Shaping a nanobody against a type II secretion chaperone

The target is a chaperone protein of the bacterial type II secretion system, and the sequence used here may be one domain of it. Its binding site is mostly helical, mixing hydrophobic side chains with charged ones, several of them arginines.

Target sequence: MTQIYDASPKELAAMAQRYLRDGILSRATYCYERLMYLGCLRRTGYLRLALVYTKQGKDNAAERVLNRYRAIYKY

Starting nanobody: QVQLQESGGGLVQAGGSLRLSCAASGHISSSYAIGWFRQAPGKEREFVGAIRWSDGSTSYADSVKDRFTISRDNAKNTVYLEMNNLKPEDTAVYYCAAGFELSPEYSNEDLVIYWGQGTQVTVSS

Backbone model:
Amino acid sequence: MTQIYDASPKELAAMAQRYLRDGILSRATYCYERLMYLGCLRRTGYLRLALVYTKQGKDNAAERVLNRYRAIYKY
Amino acid sequence: QVQLQESGGGLVQAGGSLRLSCAASGHISSSYAIGWFRQAPGKEREFVGAIRWSDGSTSYADSVKDRFTISRDNAKNTVYLEMNNLKPEDTAVYYCAAGFELSPEYSNEDLVIYWGQGTQVTVSS
Repeated sequence: MTQIYDASPKELAAMAQRYLRDGILSRATYCYERLMYLGCLRRTGYLRLALVYTKQGKDNAAERVLNRYRAIYKY
Repeated sequence: QVQLQESGGGLVQAGGSLRLSCAASGHISSSYAIGWFRQAPGKEREFVGAIRWSDGSTSYADSVKDRFTISRDNAKNTVYLEMNNLKPEDTAVYYCAAGFELSPEYSNEDLVIYWGQGTQVTVSS
């Protein structure tokens, strides 16, 4: 069993999607935030993190992630 | 929180036209796109088209380009799908959808945040 702290970026991405599918939003958030900190969050990962924040009612956090997404992808 | 309600579905003859409406309740921030997906019997739900709330720009799936038009009424918080020259293969349940990025390139349904209940469109041959 891979622990979240020791997980590779690929493992973190797979875990994030499974947690999101299962509705475990806090763990999905941790995985996406970890990927972002490591510089390994891909384009759709930013959108999924914003979605996860939105589902948690964290609209300010969602907007901050979307602003970072737009800065990177010139949107 | 945004709630989406579709209306305007029904039965229409091939070659005919139909206009769907999607009324959104709540605040639609400039970060959203609102659009349409459809699901035909036995098929996966697919992107139809969307309008970006920030600038009103539209995008469409290739299969409906030139036949379908998306527009909005900001005062009524309503998005419209005008469908022309309808074909039997357009028969589907049409869903209004809201997400941060809805386009042919980023049209996975798992990027949709809010869904409507769906409205049936049936095109008879």

All structures and binding effects described here come from computation, not from experiment. Residues are numbered sequentially along each chain rather than by an antibody scheme.

The starting design, the current lead at the outset, makes contact mainly through CDR3. Its F100 rests on target A50, T54 and L66, its E101 on L47 and Y75, and its Y106 on R43 and T44. Binder L111 covers target L47 and R48, binder I113 meets L51, and binder D110 forms a salt bridge with R48. From CDR1, S31 hydrogen bonds to target E63 and R70, and from CDR2, R52 does so to target Y75.

The first step substitutes Y to K at position 114, in CDR3, which seems to hurt predicted binding. The tyrosine only grazes target T54, and the lysine finds no lasting partner. So small a contact hardly explains the loss, though a positive charge may be unwelcome near this basic site. Y114 stays.

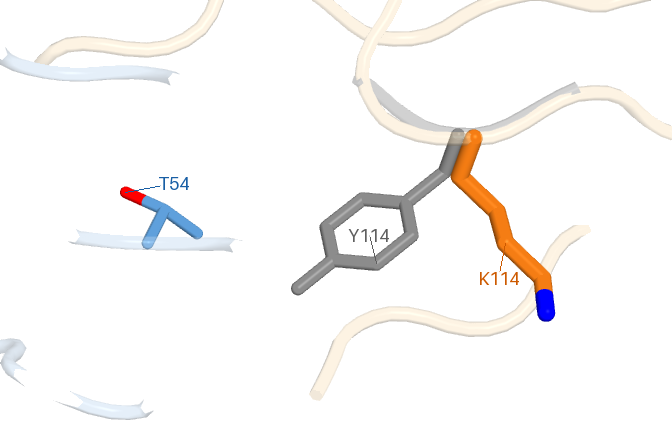
Y to K at position 114 beside target T54, with the old side chain gray, the new one orange and target residues blue. The close-ups each come from a single predicted structure, whose polar contacts are dashed; some don't hold up in repeat predictions, and the text doesn't count them.

Next comes S to K at position 31, and the prediction is, in a word, neutral. The serine's hydrogen bonds to target E63 and R70 give way to packing against L66. Elsewhere, binder F100 gains contact with target L51, and binder E101 forms a salt bridge with R43. Gains and losses may cancel, and the current lead stands.

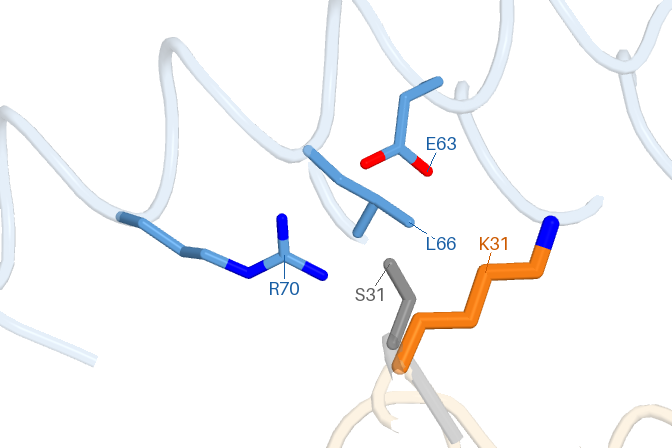
S to K at position 31, with target E63, L66 and R70.

The substitution S to D at position 31 is predicted to preserve affinity. Aspartate touches target L66 and forms a salt bridge with R70, but it also lies near the negative E63. Repulsion plausibly offsets attraction, and serine is retained.

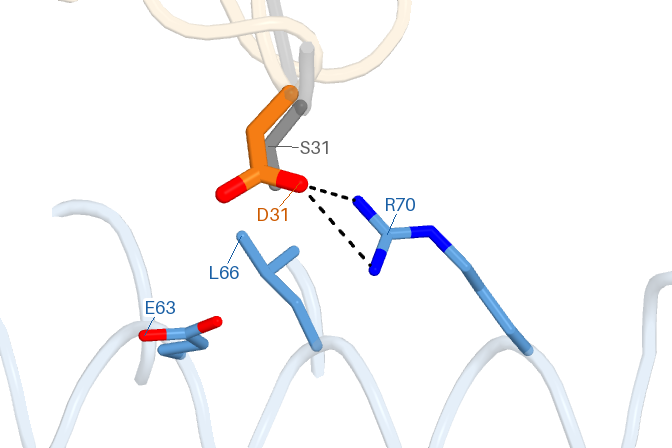
S to D at position 31, with target E63, L66 and R70.

Pairing F to W at position 100 with I to K at position 113 gives a binder expected to be far looser than the current lead. The variant cannot be placed reliably on the target, so its contacts are unknown. A larger ring could crowd target A50, T54 and L66, and a charge could be ill suited to L51, but the effects cannot be separated. Neither substitution is kept.

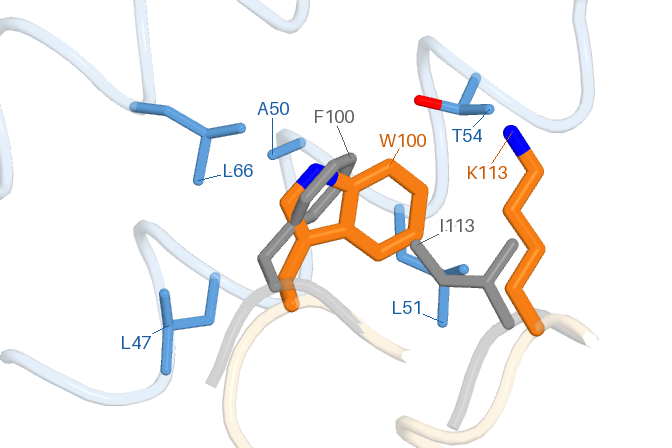
F to W at position 100 and I to K at position 113, with target L47, A50, L51, T54 and L66.

Changing L to K at position 111 seems to hurt predicted binding severely. Leucine lies against target L47 and R48, whereas the lysine variant has no dependable modelled arrangement. Putting a positive charge between a leucine and an arginine is a likely cause. L111 stays.

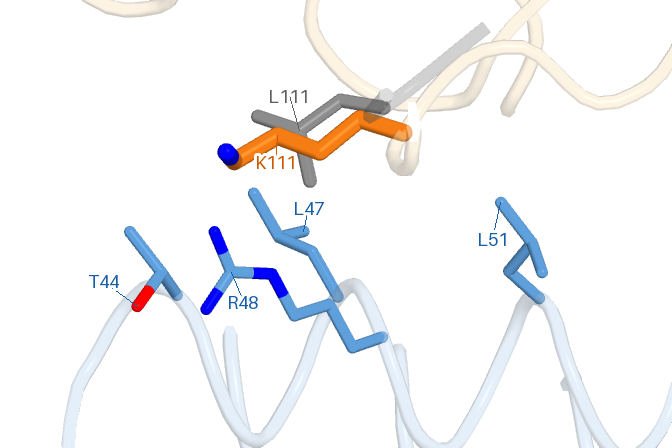
L to K at position 111, with target T44, L47, R48 and L51.

The next step combines Y to F at position 32 with F to W at position 100, and the prediction is, in short, much worse. Binder Y32, in CDR1, only brushes target T54, and the new complex is too uncertain to read. Suspicion falls on tryptophan, common to this pair and the earlier one, although it has not been tested alone. Both substitutions are discarded.

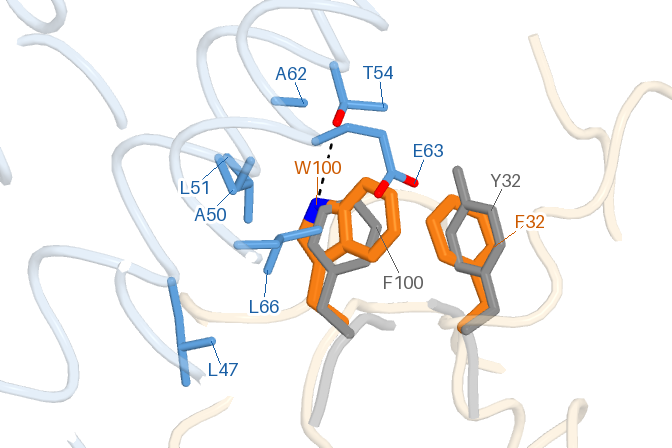
Y to F at position 32 and F to W at position 100, with target residues including A50, T54 and L66.

The variant with S to R at position 31 is computed to be affinity-preserving. Arginine trades the serine's hydrogen bonds for a salt bridge with target E63 and contact with L66. The backbone of binder F100 also gains a hydrogen bond to target Y75, and binder E101 pairs with R43. These attractive contacts bring no net benefit, and serine remains.

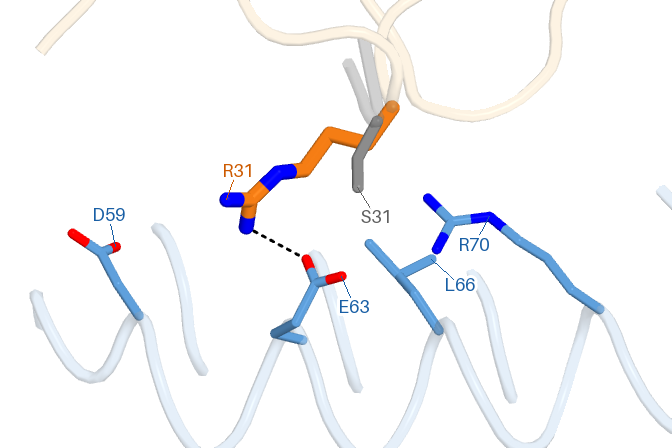
S to R at position 31, with target D59, E63, L66 and R70.

With E to H at position 101, the binder is predicted to be far tighter than the current lead. Histidine still lies against target L47 and Y75, but hydrogen bonds to Y69 instead of Y75. Binder R52 gains a hydrogen bond to the target backbone at Y75, while binder S31 loses its bond to R70. A polar ring probably suits this patch of leucine and tyrosines better than a carboxylate does. This variant becomes the current lead.

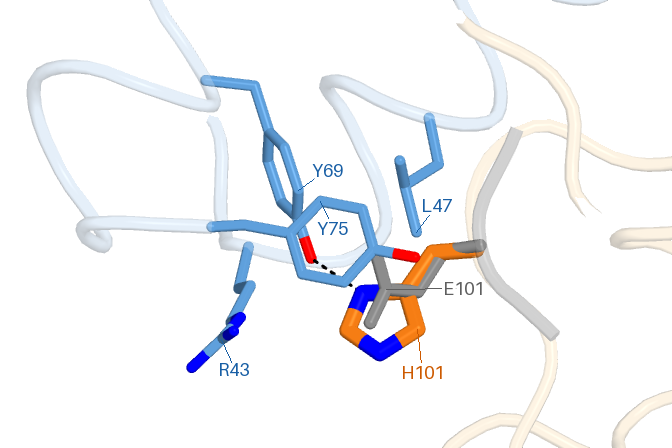
E to H at position 101, with target R43, L47, Y69 and Y75.

Substituting H to L at position 101 appears to damage predicted binding greatly. Leucine keeps the packing against target L47 and Y75 but cannot hydrogen bond to Y69. Binder R52 also loses its bond to the target backbone, and binder L111 leaves L47. Hydrophobic contact alone seems insufficient here, and H101 is kept.

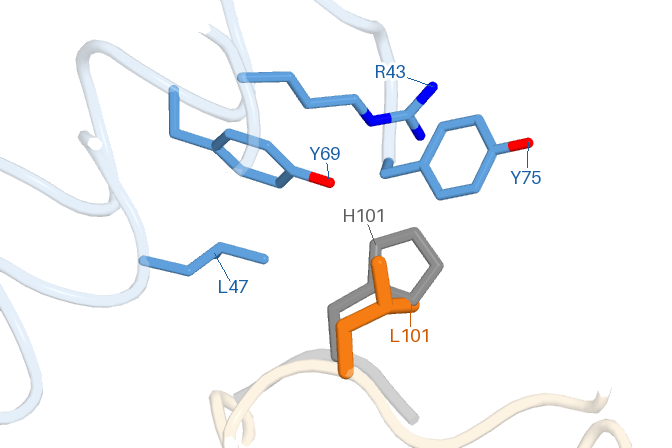
H to L at position 101, with target R43, L47, Y69 and Y75.

For N to S at position 108 together with I to L at position 113, the one-word prediction is better. Binder residue 108 only skims target R48 before and after. At position 113, isoleucine meets target L51, while leucine also reaches T54 and K55. That broader fit is a plausible explanation, but the step does not isolate it. Both substitutions enter the current lead.

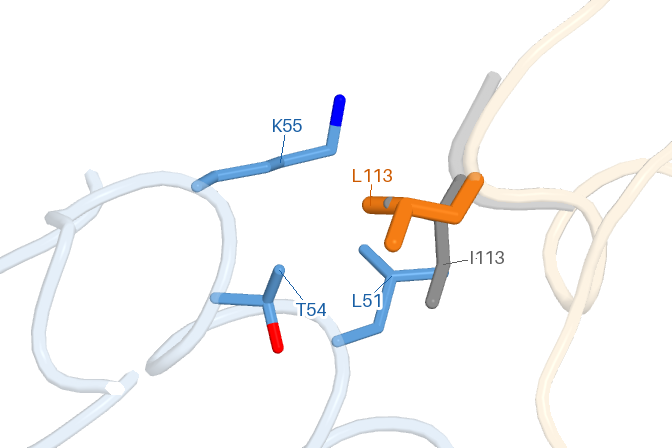
I to L at position 113, with target L51, T54 and K55.

The combination of H to F at position 101 and S to Q at position 108 is modelled as strongly affinity-lowering. Phenylalanine retains target L47 but gives up the Y75 packing and the Y69 hydrogen bond. Binder R52 again loses its bond to the target backbone, although binder F100 gains contact with T54. Glutamine, like serine, hardly reaches target R48. The contacts point toward position 101 without clearing position 108, and neither change is adopted.

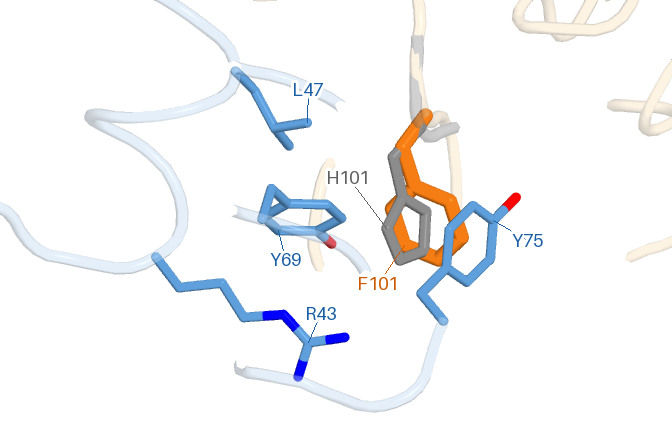
H to F at position 101, with target R43, L47, Y69 and Y75.

After H to I at position 101, the binder is expected to be much looser than the current lead. Isoleucine contacts target L47 and Y75, but the Y69 hydrogen bond disappears, as does the bond from binder R52 to the Y75 backbone. The repeated pattern suggests that histidine both supplies a polar contact and helps position its surroundings. It stays.

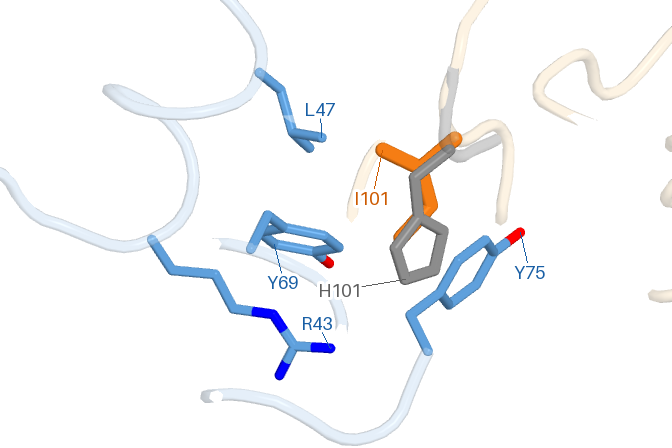
H to I at position 101, with target R43, L47, Y69 and Y75.

The substitution Y to I at position 106 seems to help predicted binding. Tyrosine hydrogen bonds to target R43 and rests on R43 and T44, whereas isoleucine keeps only the R43 packing. Binder L111 also loses target L47, and binder R52 comes near the like-charged R70. These contacts do not account for the gain, but I106 joins the current lead.

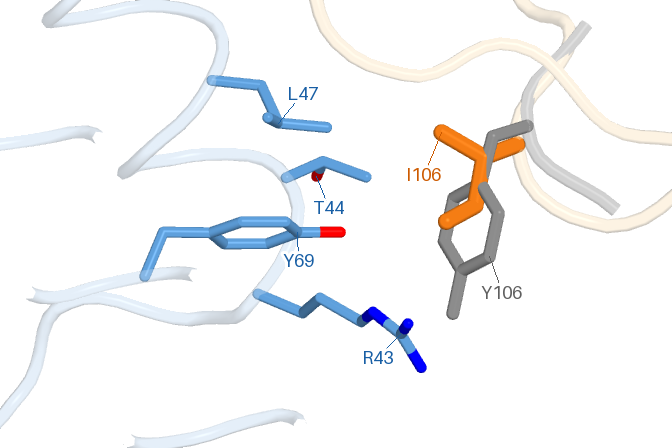
Y to I at position 106, with target R43, T44, L47 and Y69.

The predicted effect of S to Y at position 31 is best summed up as neutral. By now the serine makes only glancing contact with target L66 and R70. Tyrosine spreads over target E63, L66, N67 and R70 and hydrogen bonds to N67, while the backbone of binder S30 bonds to R70. Extra contact in this region apparently counts for little, and S31 is retained.

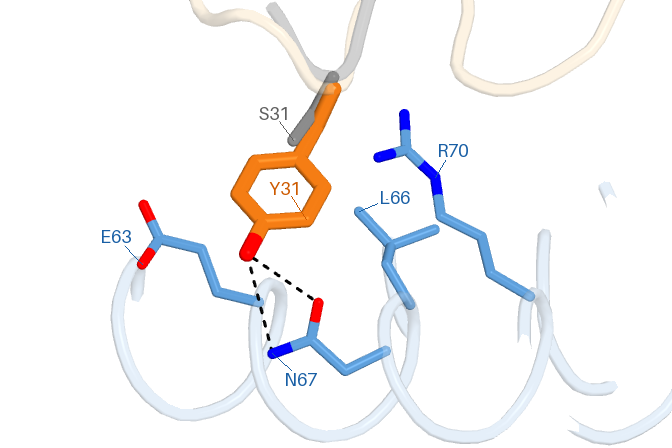
S to Y at position 31, with target E63, L66, N67 and R70.

Changing L to S at position 113 is computed to lower affinity. Leucine spans target L51, T54 and K55, but serine scarcely reaches L51. A small polar group probably leaves this surface uncovered, and renewed contact between binder L111 and target L47 does not compensate. L113 stays.

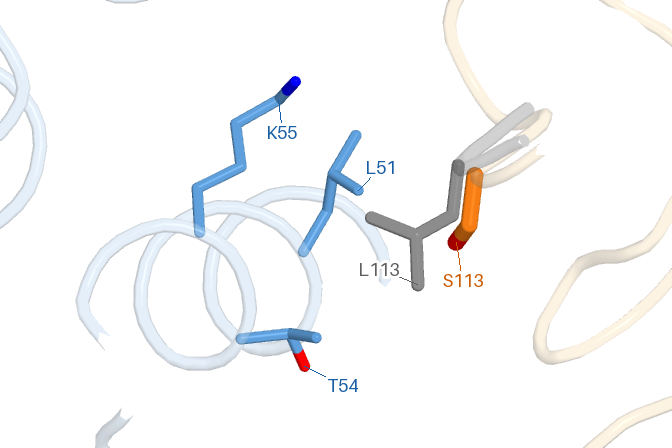
L to S at position 113, with target L51, T54 and K55.

With S to I at position 108, the binder is predicted to be looser than the current lead. Either side chain only brushes target R48, so direct contact explains little. Binder L113 loses target K55 while binder L111 gains L47, hinting that the branched residue shifts the loop. S108 is kept.

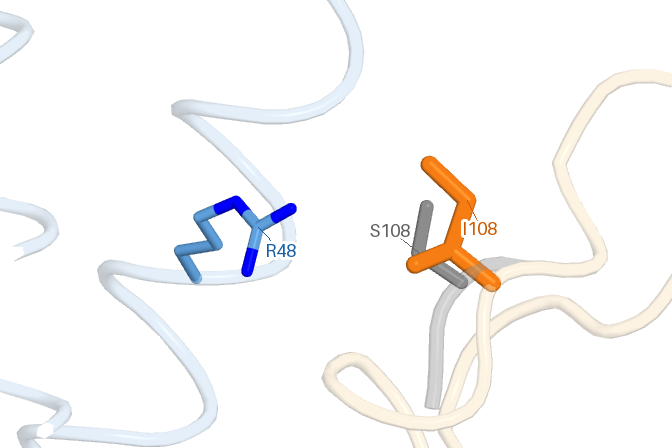
S to I at position 108, with target R48.

Substituting L to H at position 111 appears to weaken modelled binding. Leucine now lies against target T44 and R48. Histidine keeps both, adds L47 and hydrogen bonds to R48, so the contacts alone do not explain the loss. Burying a polar group may cost more than the bond returns, which would also fit the lysine result. Leucine remains.

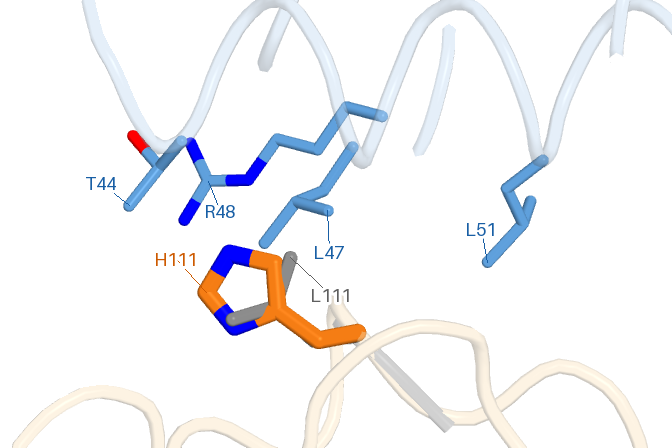
L to H at position 111, with target T44, L47, R48 and L51.

For F to L at position 100 with Y to W at position 114, the prediction is, put briefly, far worse. Leucine keeps target A50 and L66 and adds L51, while tryptophan, like tyrosine, only grazes T54. Binder L111 trades target T44 for L47. Leucine may fill the space less well than a flat ring, but the tryptophan could also contribute. The pair is dropped.

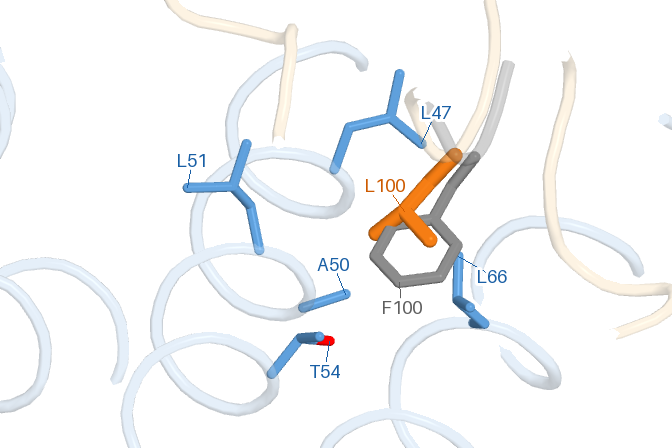
F to L at position 100, with target L47, A50, L51, T54 and L66.

The substitution Y to S at position 114 is predicted to leave affinity about the same. The faint contact with target T54 vanishes and nothing steady replaces it. This suggests that the earlier loss with lysine comes from adding lysine rather than from removing the ring. The current lead keeps Y114.

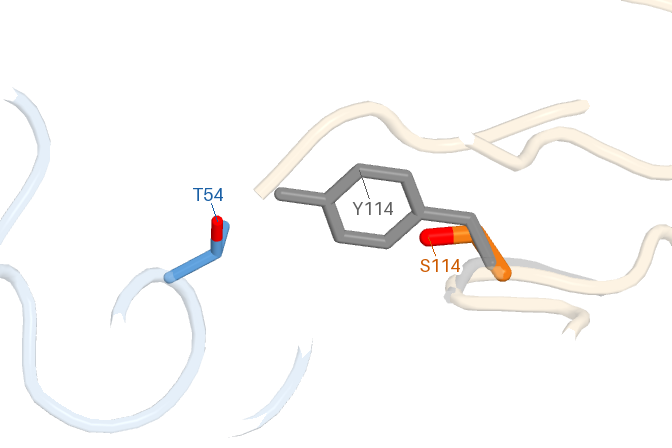
Y to S at position 114, with target T54.

The best design overall carries E to H at position 101, Y to I at position 106, N to S at position 108 and I to L at position 113. It is predicted to bind far better than the starting nanobody, and its interface is modelled with confidence.

Final nanobody: QVQLQESGGGLVQAGGSLRLSCAASGHISSSYAIGWFRQAPGKEREFVGAIRWSDGSTSYADSVKDRFTISRDNAKNTVYLEMNNLKPEDTAVYYCAAGFHLSPEISSEDLVLYWGQGTQVTVSS

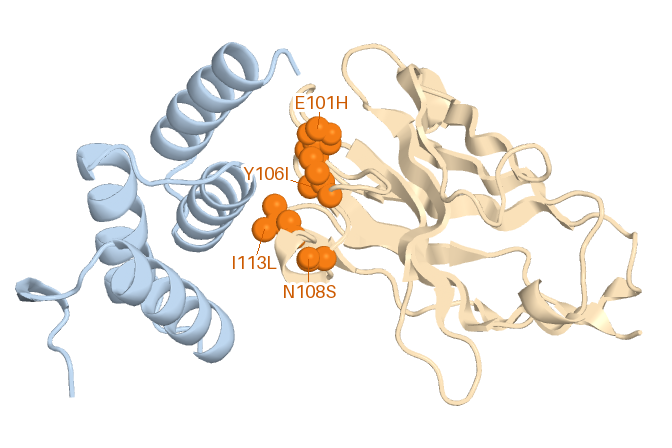
The final complex, with the target pale blue, the binder pale orange and side chains that differ from the start as orange spheres.

Against this target, the predictions favor an interface carried by CDR3. The clearest preference is for histidine at position 101, which packs among target L47, Y69 and Y75 and hydrogen bonds to Y69. Around it they favor hydrophobic binder side chains: F100 on target A50 and L66, I106 on R43, L111 on T44 and R48, and L113 across L51, T54 and K55. Binder D110 pairs with target R48 and binder R52 bonds to the Y75 backbone, though neither is tested by substitution.

The predictions argue against glutamate or purely hydrophobic residues at position 101, polar or charged replacements at 111 and 113, isoleucine in place of the small serine at 108, and lysine at 114. They also favor leaving F100 alone, although that evidence comes only from paired substitutions. Position 31 accepts charged and aromatic residues alike without gain, a reminder that added contacts need not mean tighter predicted binding.